Side-chain changes in a minibinder against an HTH cro/C1-type protein

The target is an HTH cro/C1-type domain-containing protein from Chromatiaceae.

Target sequence: MSIDLEAIAKAIEADAGEPTPGLRESLAEMAADERSRTHTPEQIALREARAVLGLSQPAFARLIDTPVGTVRDWEQGRFPPPGSALLVARIAREHPEVLRPFLAEGEIGGHS

Starting binder: SMIALFLELYENNPPWEVEKYFDVAFRIFAKQYPEKARSSMARFREIGEKEPKVRNAVEFALSVFEEALQ

A model of the two together, with the target as the first chain:
Amino acid sequence: MSIDLEAIAKAIEADAGEPTPGLRESLAEMAADERSRTHTPEQIALREARAVLGLSQPAFARLIDTPVGTVRDWEQGRFPPPGSALLVARIAREHPEVLRPFLAEGEIGGHS
Amino acid sequence: SMIALFLELYENNPPWEVEKYFDVAFRIFAKQYPEKARSSMARFREIGEKEPKVRNAVEFALSVFEEALQ
């Protein structure tokens, strides 16, 4: 299911109470950058692992005791993730039940 | 409301896909409307306390607002 960027922009402007200059352009730039940017296997593995577990970036960061900004940097390709983070990502994909005891109730936002 | 749409999309899509767009949208909102962003943060906190299943989504939104308002 594709995400409707115009709906996002309209919702933001409704809460702002006015048109929000630059908003639609920045959303479009994000969509275009994603299409043109090459993603490493490590970035993809982290994204897929979080998706399988149903975790936000902050929740995944807490799972692995890492600042959320660091996880964001890994997913954006600014720094390579360490092998320990990649191991956790592999466990999440292959044996998610191993990680469930380390997840607090409520950290799995709407997935199982 | 931006809050309602965000929570609906977060529930029905891969988290990373929603997060990339709302990272942009919430940062712009907070930079341009800091007082309204603080009100939205309070609303997000209230929702997260009452509905455990949306706590991950709420934590993401709060983290973006907090960074943008520094």

All structures and binding effects described here are computed, not measured.

1. The first candidate carries Leu9Thr in helix 1 of the binder, where leucine grazes the target's Ile3 and Ile8. Its predicted affinity comes out about even with that of the starting design, which remains the parent. Threonine rests against Ile3, and a smaller side chain seems sufficient at this marginal contact.

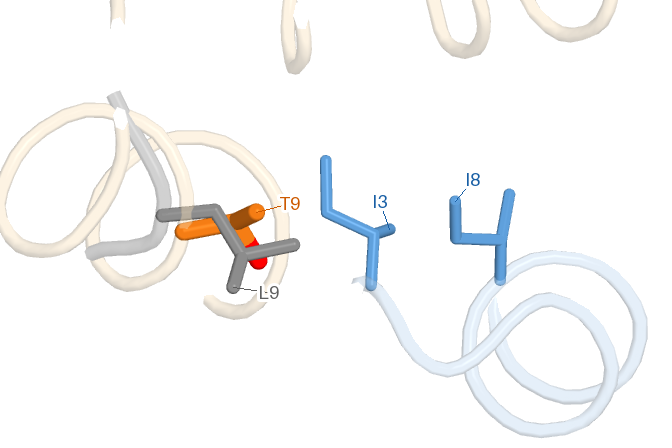
Leu9Thr beside the target's Ile3 and Ile8, with the old side chain gray, the new one orange and target residues blue. These views use one predicted model apiece and draw its polar contacts as dashes; the text goes by what most predictions agree on, which may be fewer bonds.

2. In helix 4, Asn56Asp replaces a residue whose backbone hydrogen-bonds to the target's Ser56. After the change, predicted affinity is higher, and this candidate becomes the parent. The aspartate hydrogen-bonds to Ser56, lies against Pro58 and forms a salt bridge with the target's Arg62. The likely benefit is a complementary charge added with almost no change in shape.

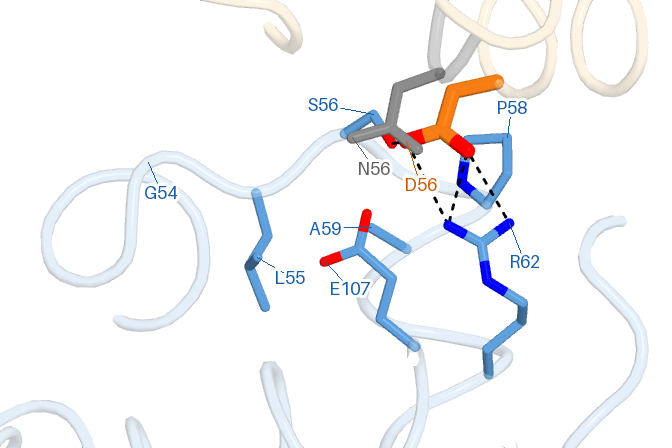
Asn56Asp with the target's Ser56, Pro58 and Arg62.

3. Leu5Trp alters a helix 1 residue packed against the target's Ala7, Ile8 and Ala11, while Glu17Leu alters a helix 2 residue that brushes Ile3. Once both are made, the binder is expected to grip more loosely than the parent, which is kept. Leu17 settles on Ile3, but Trp5 loses Ile8, and the binder's Met2 loses Ala11. The indole may fit this surface poorly, though neither change is tested alone.

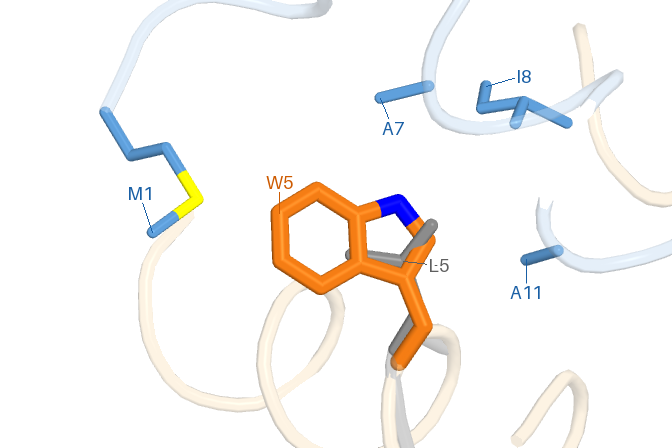
Leu5Trp with the target's Ala7, Ile8 and Ala11.

4. Glu19Asp and Glu59Asp shorten two acids. Glu19, in helix 2, pairs with the target's Arg50, packs against Gln57 and hydrogen-bonds to its backbone; Glu59, in helix 4, meets Pro58 and pairs with Arg62. The changes yield a binder predicted to hold less firmly, so the parent stays. Both salt bridges survive, but position 19 stops packing against Gln57 and the binder's Asp56 leaves Pro58. Reach apparently matters as well as charge.

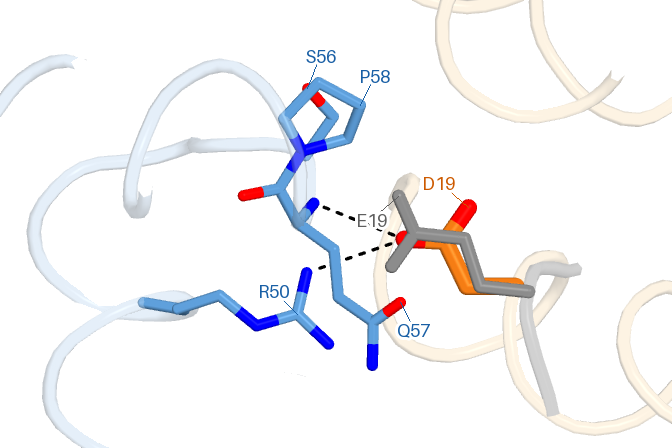
Glu19Asp with the target's Arg50 and Gln57.

5. Asn13Lys falls in the loop after helix 1, where asparagine lies against the target's Ile3. If it is made, binding is expected to be comparable, and the parent is retained. Lysine only skims the target's Met1, which suggests that the asparagine's contact is worth little.

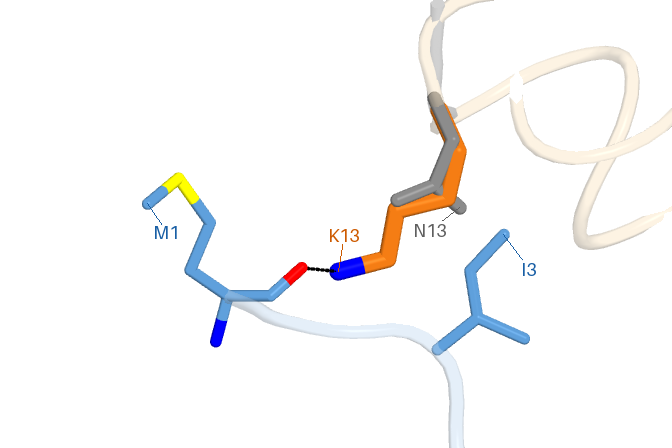
Asn13Lys near the target's Met1 and Ile3.

6. Ile28Met and Ala30Gly both lie in helix 2. Ile28 touches the target's Leu23, and Ala30 has no lasting contact. The variant is predicted to bind more strongly, and it becomes the parent. Met28 covers Gly22 as well as Leu23, while Gly30 stays out of contact, and the binder's Gln32 and Tyr33 each lose a hydrogen bond to the target's backbone. Methionine's flexible reach is a plausible explanation, but a contribution from glycine cannot be excluded.

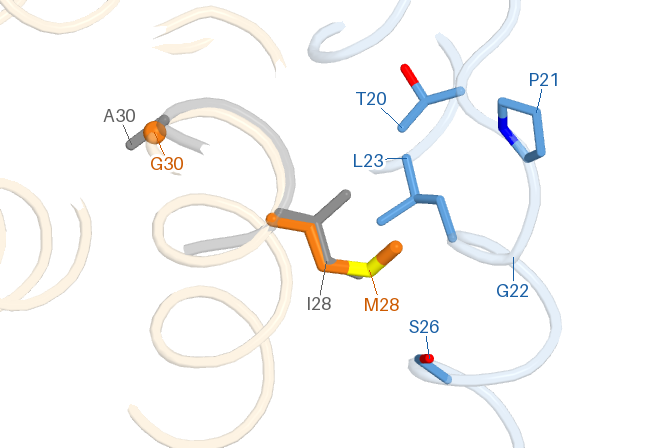
Ile28Met and Ala30Gly, with the target's Gly22 and Leu23.

7. Phe26Asp removes a helix 2 ring that rests on the target's Ile12. Predicted affinity, set against the parent, comes out level, and the change is not adopted. Aspartate scarcely reaches Ile12. The ring may be dispensable because the binder's Ala25 and Phe29 also cover that residue.

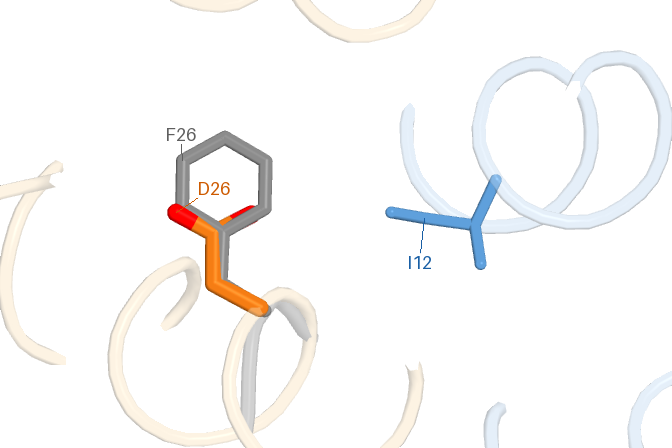
Phe26Asp beside the target's Ile12.

8. Asn13Leu and Glu59Leu replace the loop residue on the target's Ile3 and the acid that meets Pro58 and Arg62. After these changes, modelled affinity is lower, and the parent stands. Leu13 packs against Met1 and Ile3, but Leu59 makes only glancing contacts. Loss of its salt bridge to Arg62 is the likelier cost, although the pair is not separated.

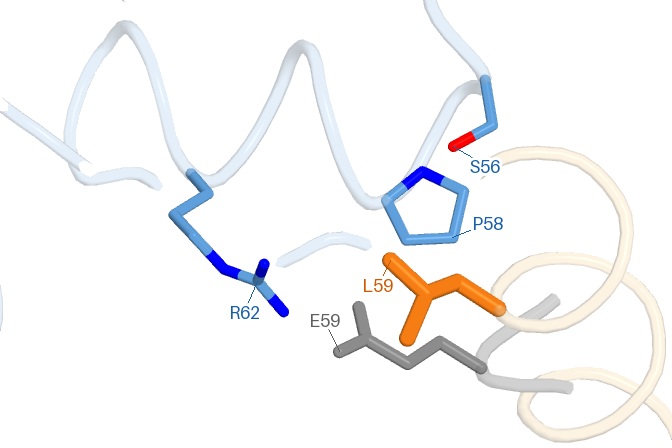
Glu59Leu with the target's Ser56, Pro58 and Arg62.

9. Leu9Phe enlarges a helix 1 residue that, in this parent, packs against the target's Ile8. Once it is made, the binder is predicted to grip more loosely, and leucine is kept. The ring touches both Ile3 and Ile8, yet the binder's distant Asp56 loses Pro58. Since threonine is tolerated here, extra bulk may disturb how the rest of the binder sits.

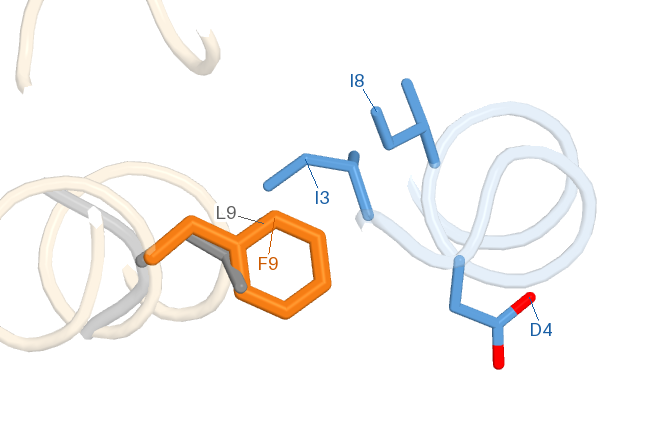
Leu9Phe with the target's Ile3 and Ile8.

10. Glu19Ile removes the acid that engages the target's Arg50 and Gln57. Glu67Lys reverses a helix 4 charge that pairs with Arg72 and lies near Asp73. Together they yield a binder predicted to hold far less firmly, and both are dropped. Neither new residue keeps a stable contact, the binder shifts, and its Tyr10 and Pro15 leave the target's Ser56. The two lost salt bridges probably help to fix the orientation.

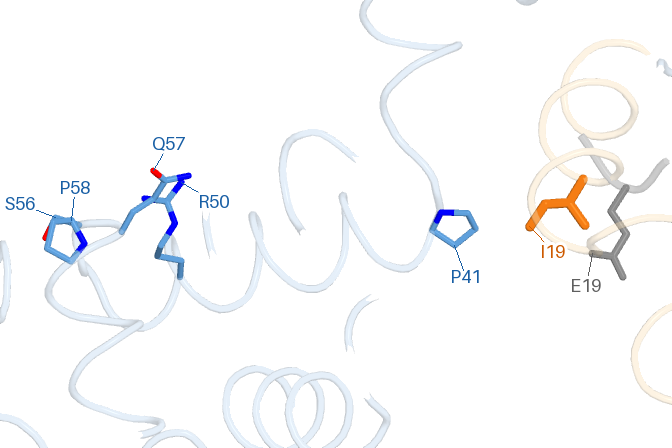
Glu19Ile with the target's Arg50 and Gln57.

11. Glu19His again replaces the partner of the target's Arg50, while Asp56Tyr replaces the acid on Ser56, Pro58 and Arg62. If both are made, binding is expected to be poorer, so the parent is unchanged. Neither ring finds a steady partner, and the binder moves, its Trp16 exchanging the target's Ala51 for His39. Aromatic groups seem poor substitutes for carboxylates facing arginine, though the cost cannot be divided between them.

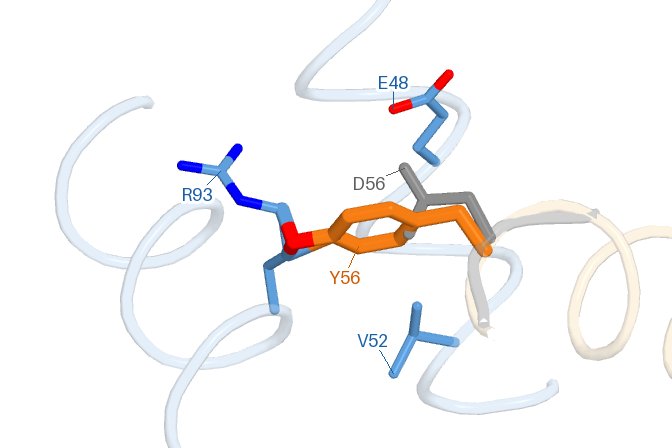
Asp56Tyr, with the old binder laid onto the new pose, and the target's Glu48, Val52 and Arg93.

12. Asp23Ser, in helix 2, alters a residue hydrogen-bonded to the target's Gln76. Arg55His, in helix 4, alters one lying against the like-charged Arg62. The variant is predicted to bind on a par with the parent, which is retained. Ser23 only grazes Arg72 and Gln76, and His55 grazes Arg62. A lost hydrogen bond may be offset by reduced repulsion, or both may be minor.

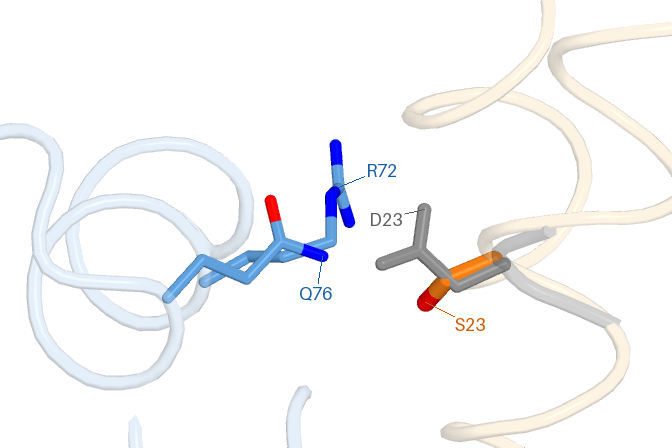
Asp23Ser with the target's Arg72 and Gln76.

13. Lys36Leu changes a helix 3 residue that rests on the target's Ala16 and hydrogen-bonds to its backbone. Computed affinity comes out even with the parent's, and lysine stays. Leucine keeps the packing without the hydrogen bond, so that bond appears to add little.

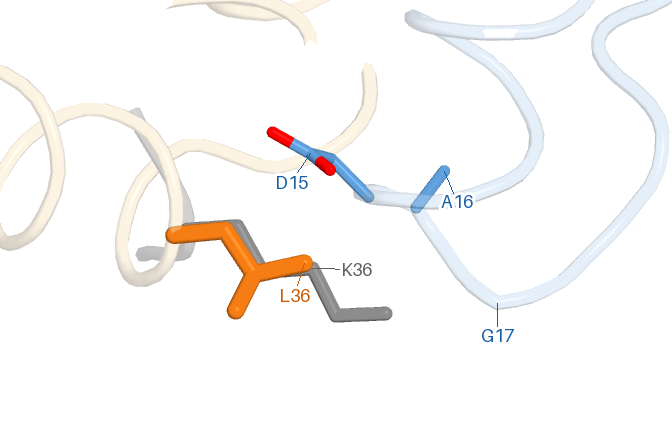
Lys36Leu beside the target's Asp15, Ala16 and Gly17.

14. Glu17Trp and Ala25Val enlarge two helix 2 residues. Glu17 brushes the target's Met1 and Ile3, and Ala25 sits against Ile12. After these changes, predicted affinity is much lower, and neither is kept. Trp17 spreads over Met1, Ser2 and Ile3, and Val25 touches Ile8, Ile12 and Leu27. However, the binder's Asn13, Lys20 and Tyr21 lose Ile3, Met30 and Leu27, respectively. One or both larger groups may wedge a close-fitting surface apart.

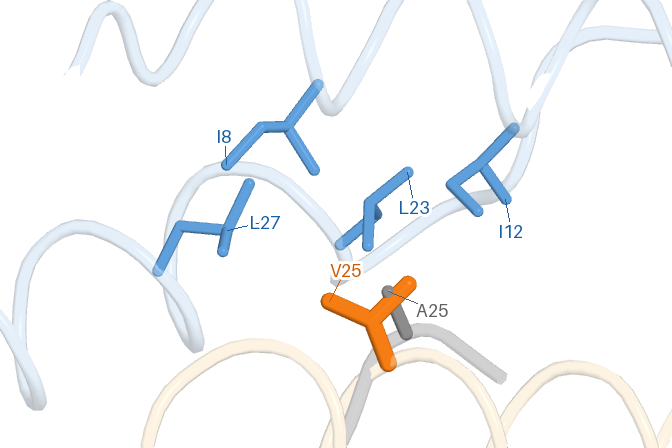
Ala25Val among the target's Ile8, Ile12, Leu23 and Leu27.

15. Arg55Asn removes the binder's positive charge lying against the target's Arg62. Once it is made, the binder is expected to grip more loosely, and arginine is retained. Asparagine leaves Arg62 and just reaches the target's Ile108. Relief of repulsion would suggest a gain, and histidine is tolerated alongside Asp23Ser, so the contacts offer no clear explanation.

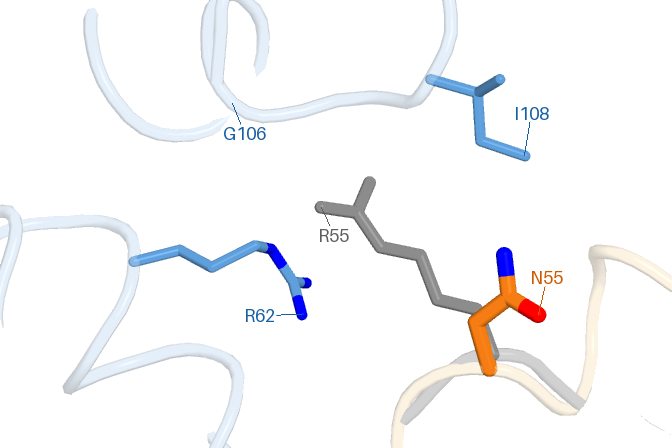
Arg55Asn with the target's Arg62, Gly106 and Ile108.

16. Gln32Asn shortens a helix 2 residue that skims the target's Thr20 and Pro21, and Val64Ala trims a helix 4 residue that skims Arg72. They yield a binder modelled to hold less firmly, so the parent stays. Both positions remain in light contact, but the binder's Phe29 comes off the target's Ile12. That indirect loss may be responsible, though it cannot be assigned to either change.

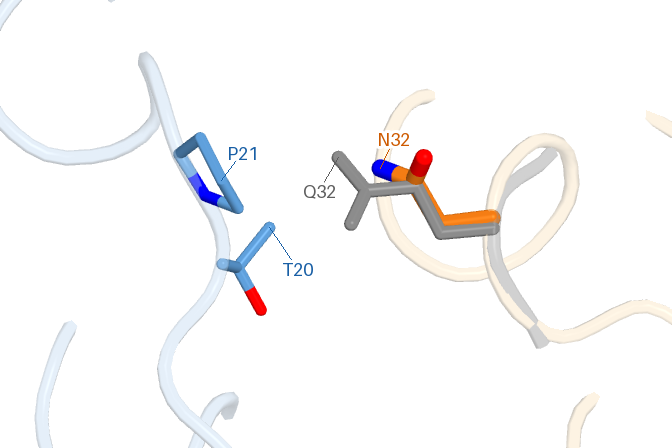
Gln32Asn near the target's Thr20 and Pro21.

17. Lys20Pro, in helix 2, replaces a residue that packs against the target's Met30 and forms a salt bridge with Glu34. If it is made, binding is expected to be better, and this candidate becomes the parent. Proline lies against both residues, with no salt bridge. The binder's Trp16 gains contact with Arg47, and its Asp23 trades a hydrogen bond to Gln76 for packing on Arg72. Proline often disrupts helices, but here its compact ring may let the neighbors seat more closely.

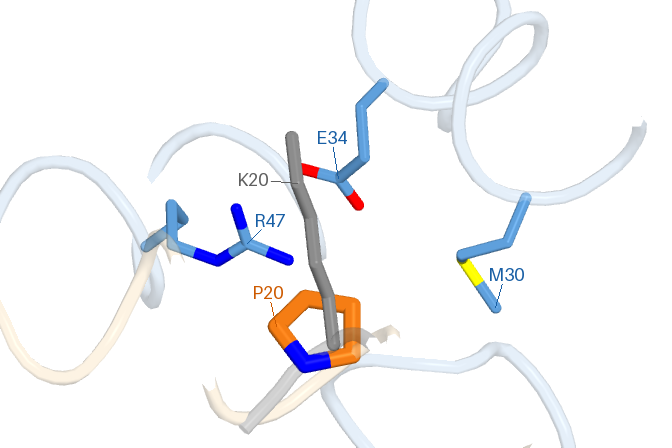
Lys20Pro with the target's Met30, Glu34 and Arg47.

18. Asp23Gln and Glu67Tyr neutralize two acids. Asp23 now rests on the target's Arg72 and pairs with Arg78, while Glu67 pairs with Arg72. The variant is predicted to bind far more weakly, and the parent is kept. Gln23 makes only faint contacts, Tyr67 lies on the target's Pro58 and Val68, and the binder's Tyr10 and Pro15 lose Ser56. The new packing probably cannot replace the two salt bridges.

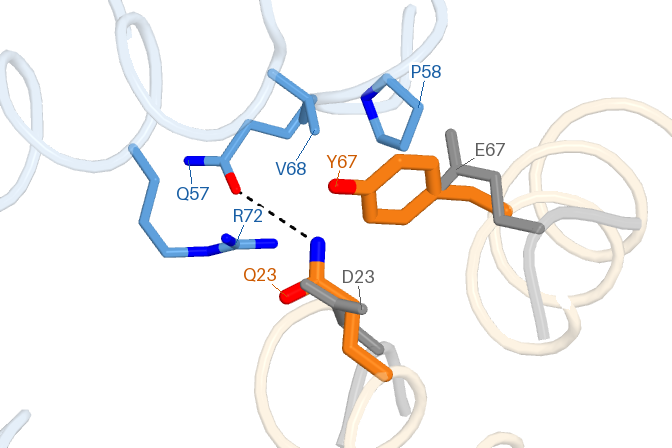
Glu67Tyr and Asp23Gln, with the old binder laid onto the new pose, and the target's Gln57, Pro58, Val68 and Arg72.

19. Gln32Leu changes the residue skimming the target's Thr20 and Pro21, and Lys36Ala truncates the one bonded to the backbone of Ala16. Predicted affinity comes out about even, and the parent stands. Leu32 grazes Thr20, Ala36 loses touch with the target, and the binder's Met28 gains Thr20. As with Lys36Leu, the lysine appears dispensable.

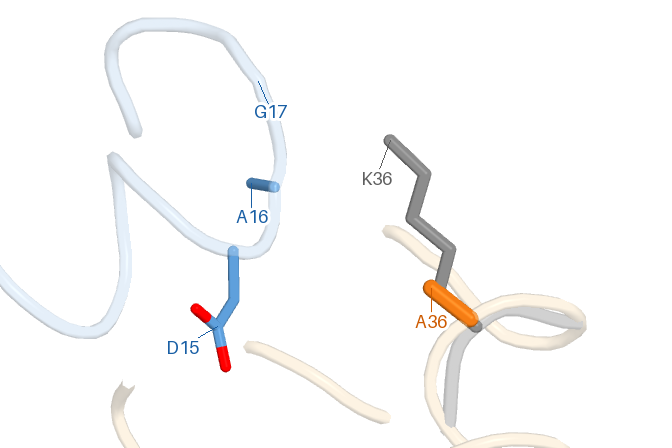
Lys36Ala beside the target's Asp15, Ala16 and Gly17.

The best design overall is candidate 17, which carries Asn56Asp, Ile28Met, Ala30Gly and Lys20Pro. It is predicted to bind far better than the starting design, and its interface is modelled with confidence.

Final binder: SMIALFLELYENNPPWEVEPYFDVAFRMFGKQYPEKARSSMARFREIGEKEPKVRDAVEFALSVFEEALQ

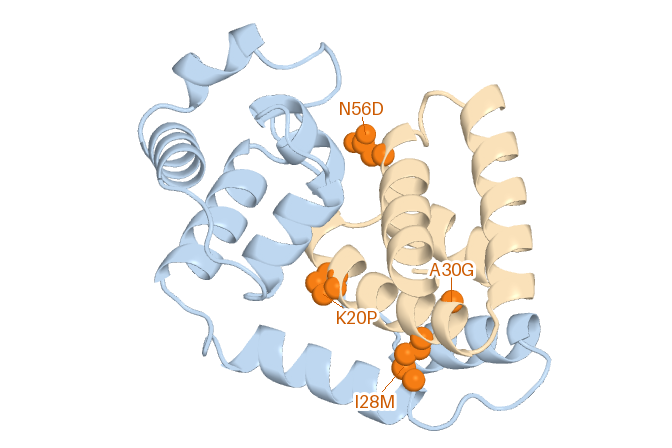
The final complex, with the target pale blue, the binder pale orange and side chains that differ from the start as orange spheres.

The predictions favor a binder that answers the target's arginines with acids: Glu19 for Arg50, Asp56 and Glu59 for Arg62, Glu67 for Arg72 and, less certainly, Asp23 for Arg78. Only Asp56 is supported by a single change. Still, every candidate that replaces Glu19, Glu59 or Glu67 loses predicted affinity, even when the charge is preserved on a shorter side chain.

They also favor closely fitted nonpolar groups on the target's hydrophobic face. The binder's Met2 and Leu5 cover Ala11, its Ala25 and Phe29 cover Ile12, and its Tyr21 spans Ile3, Leu27 and Met30, although Met2, Tyr21 and Phe29 are never varied. Compact proline suits position 20, against Met30, and flexible methionine, introduced together with Gly30, appears to suit position 28, against Leu23. Positions 13, 26 and 36 tolerate other side chains, whereas asparagine is disfavored at 55.

The models argue against stripping the acids and against added bulk at binder position 9 and, on the evidence of paired changes, at 5, 17 and 25. On this target, a larger side chain often gains contacts of its own while others are lost elsewhere.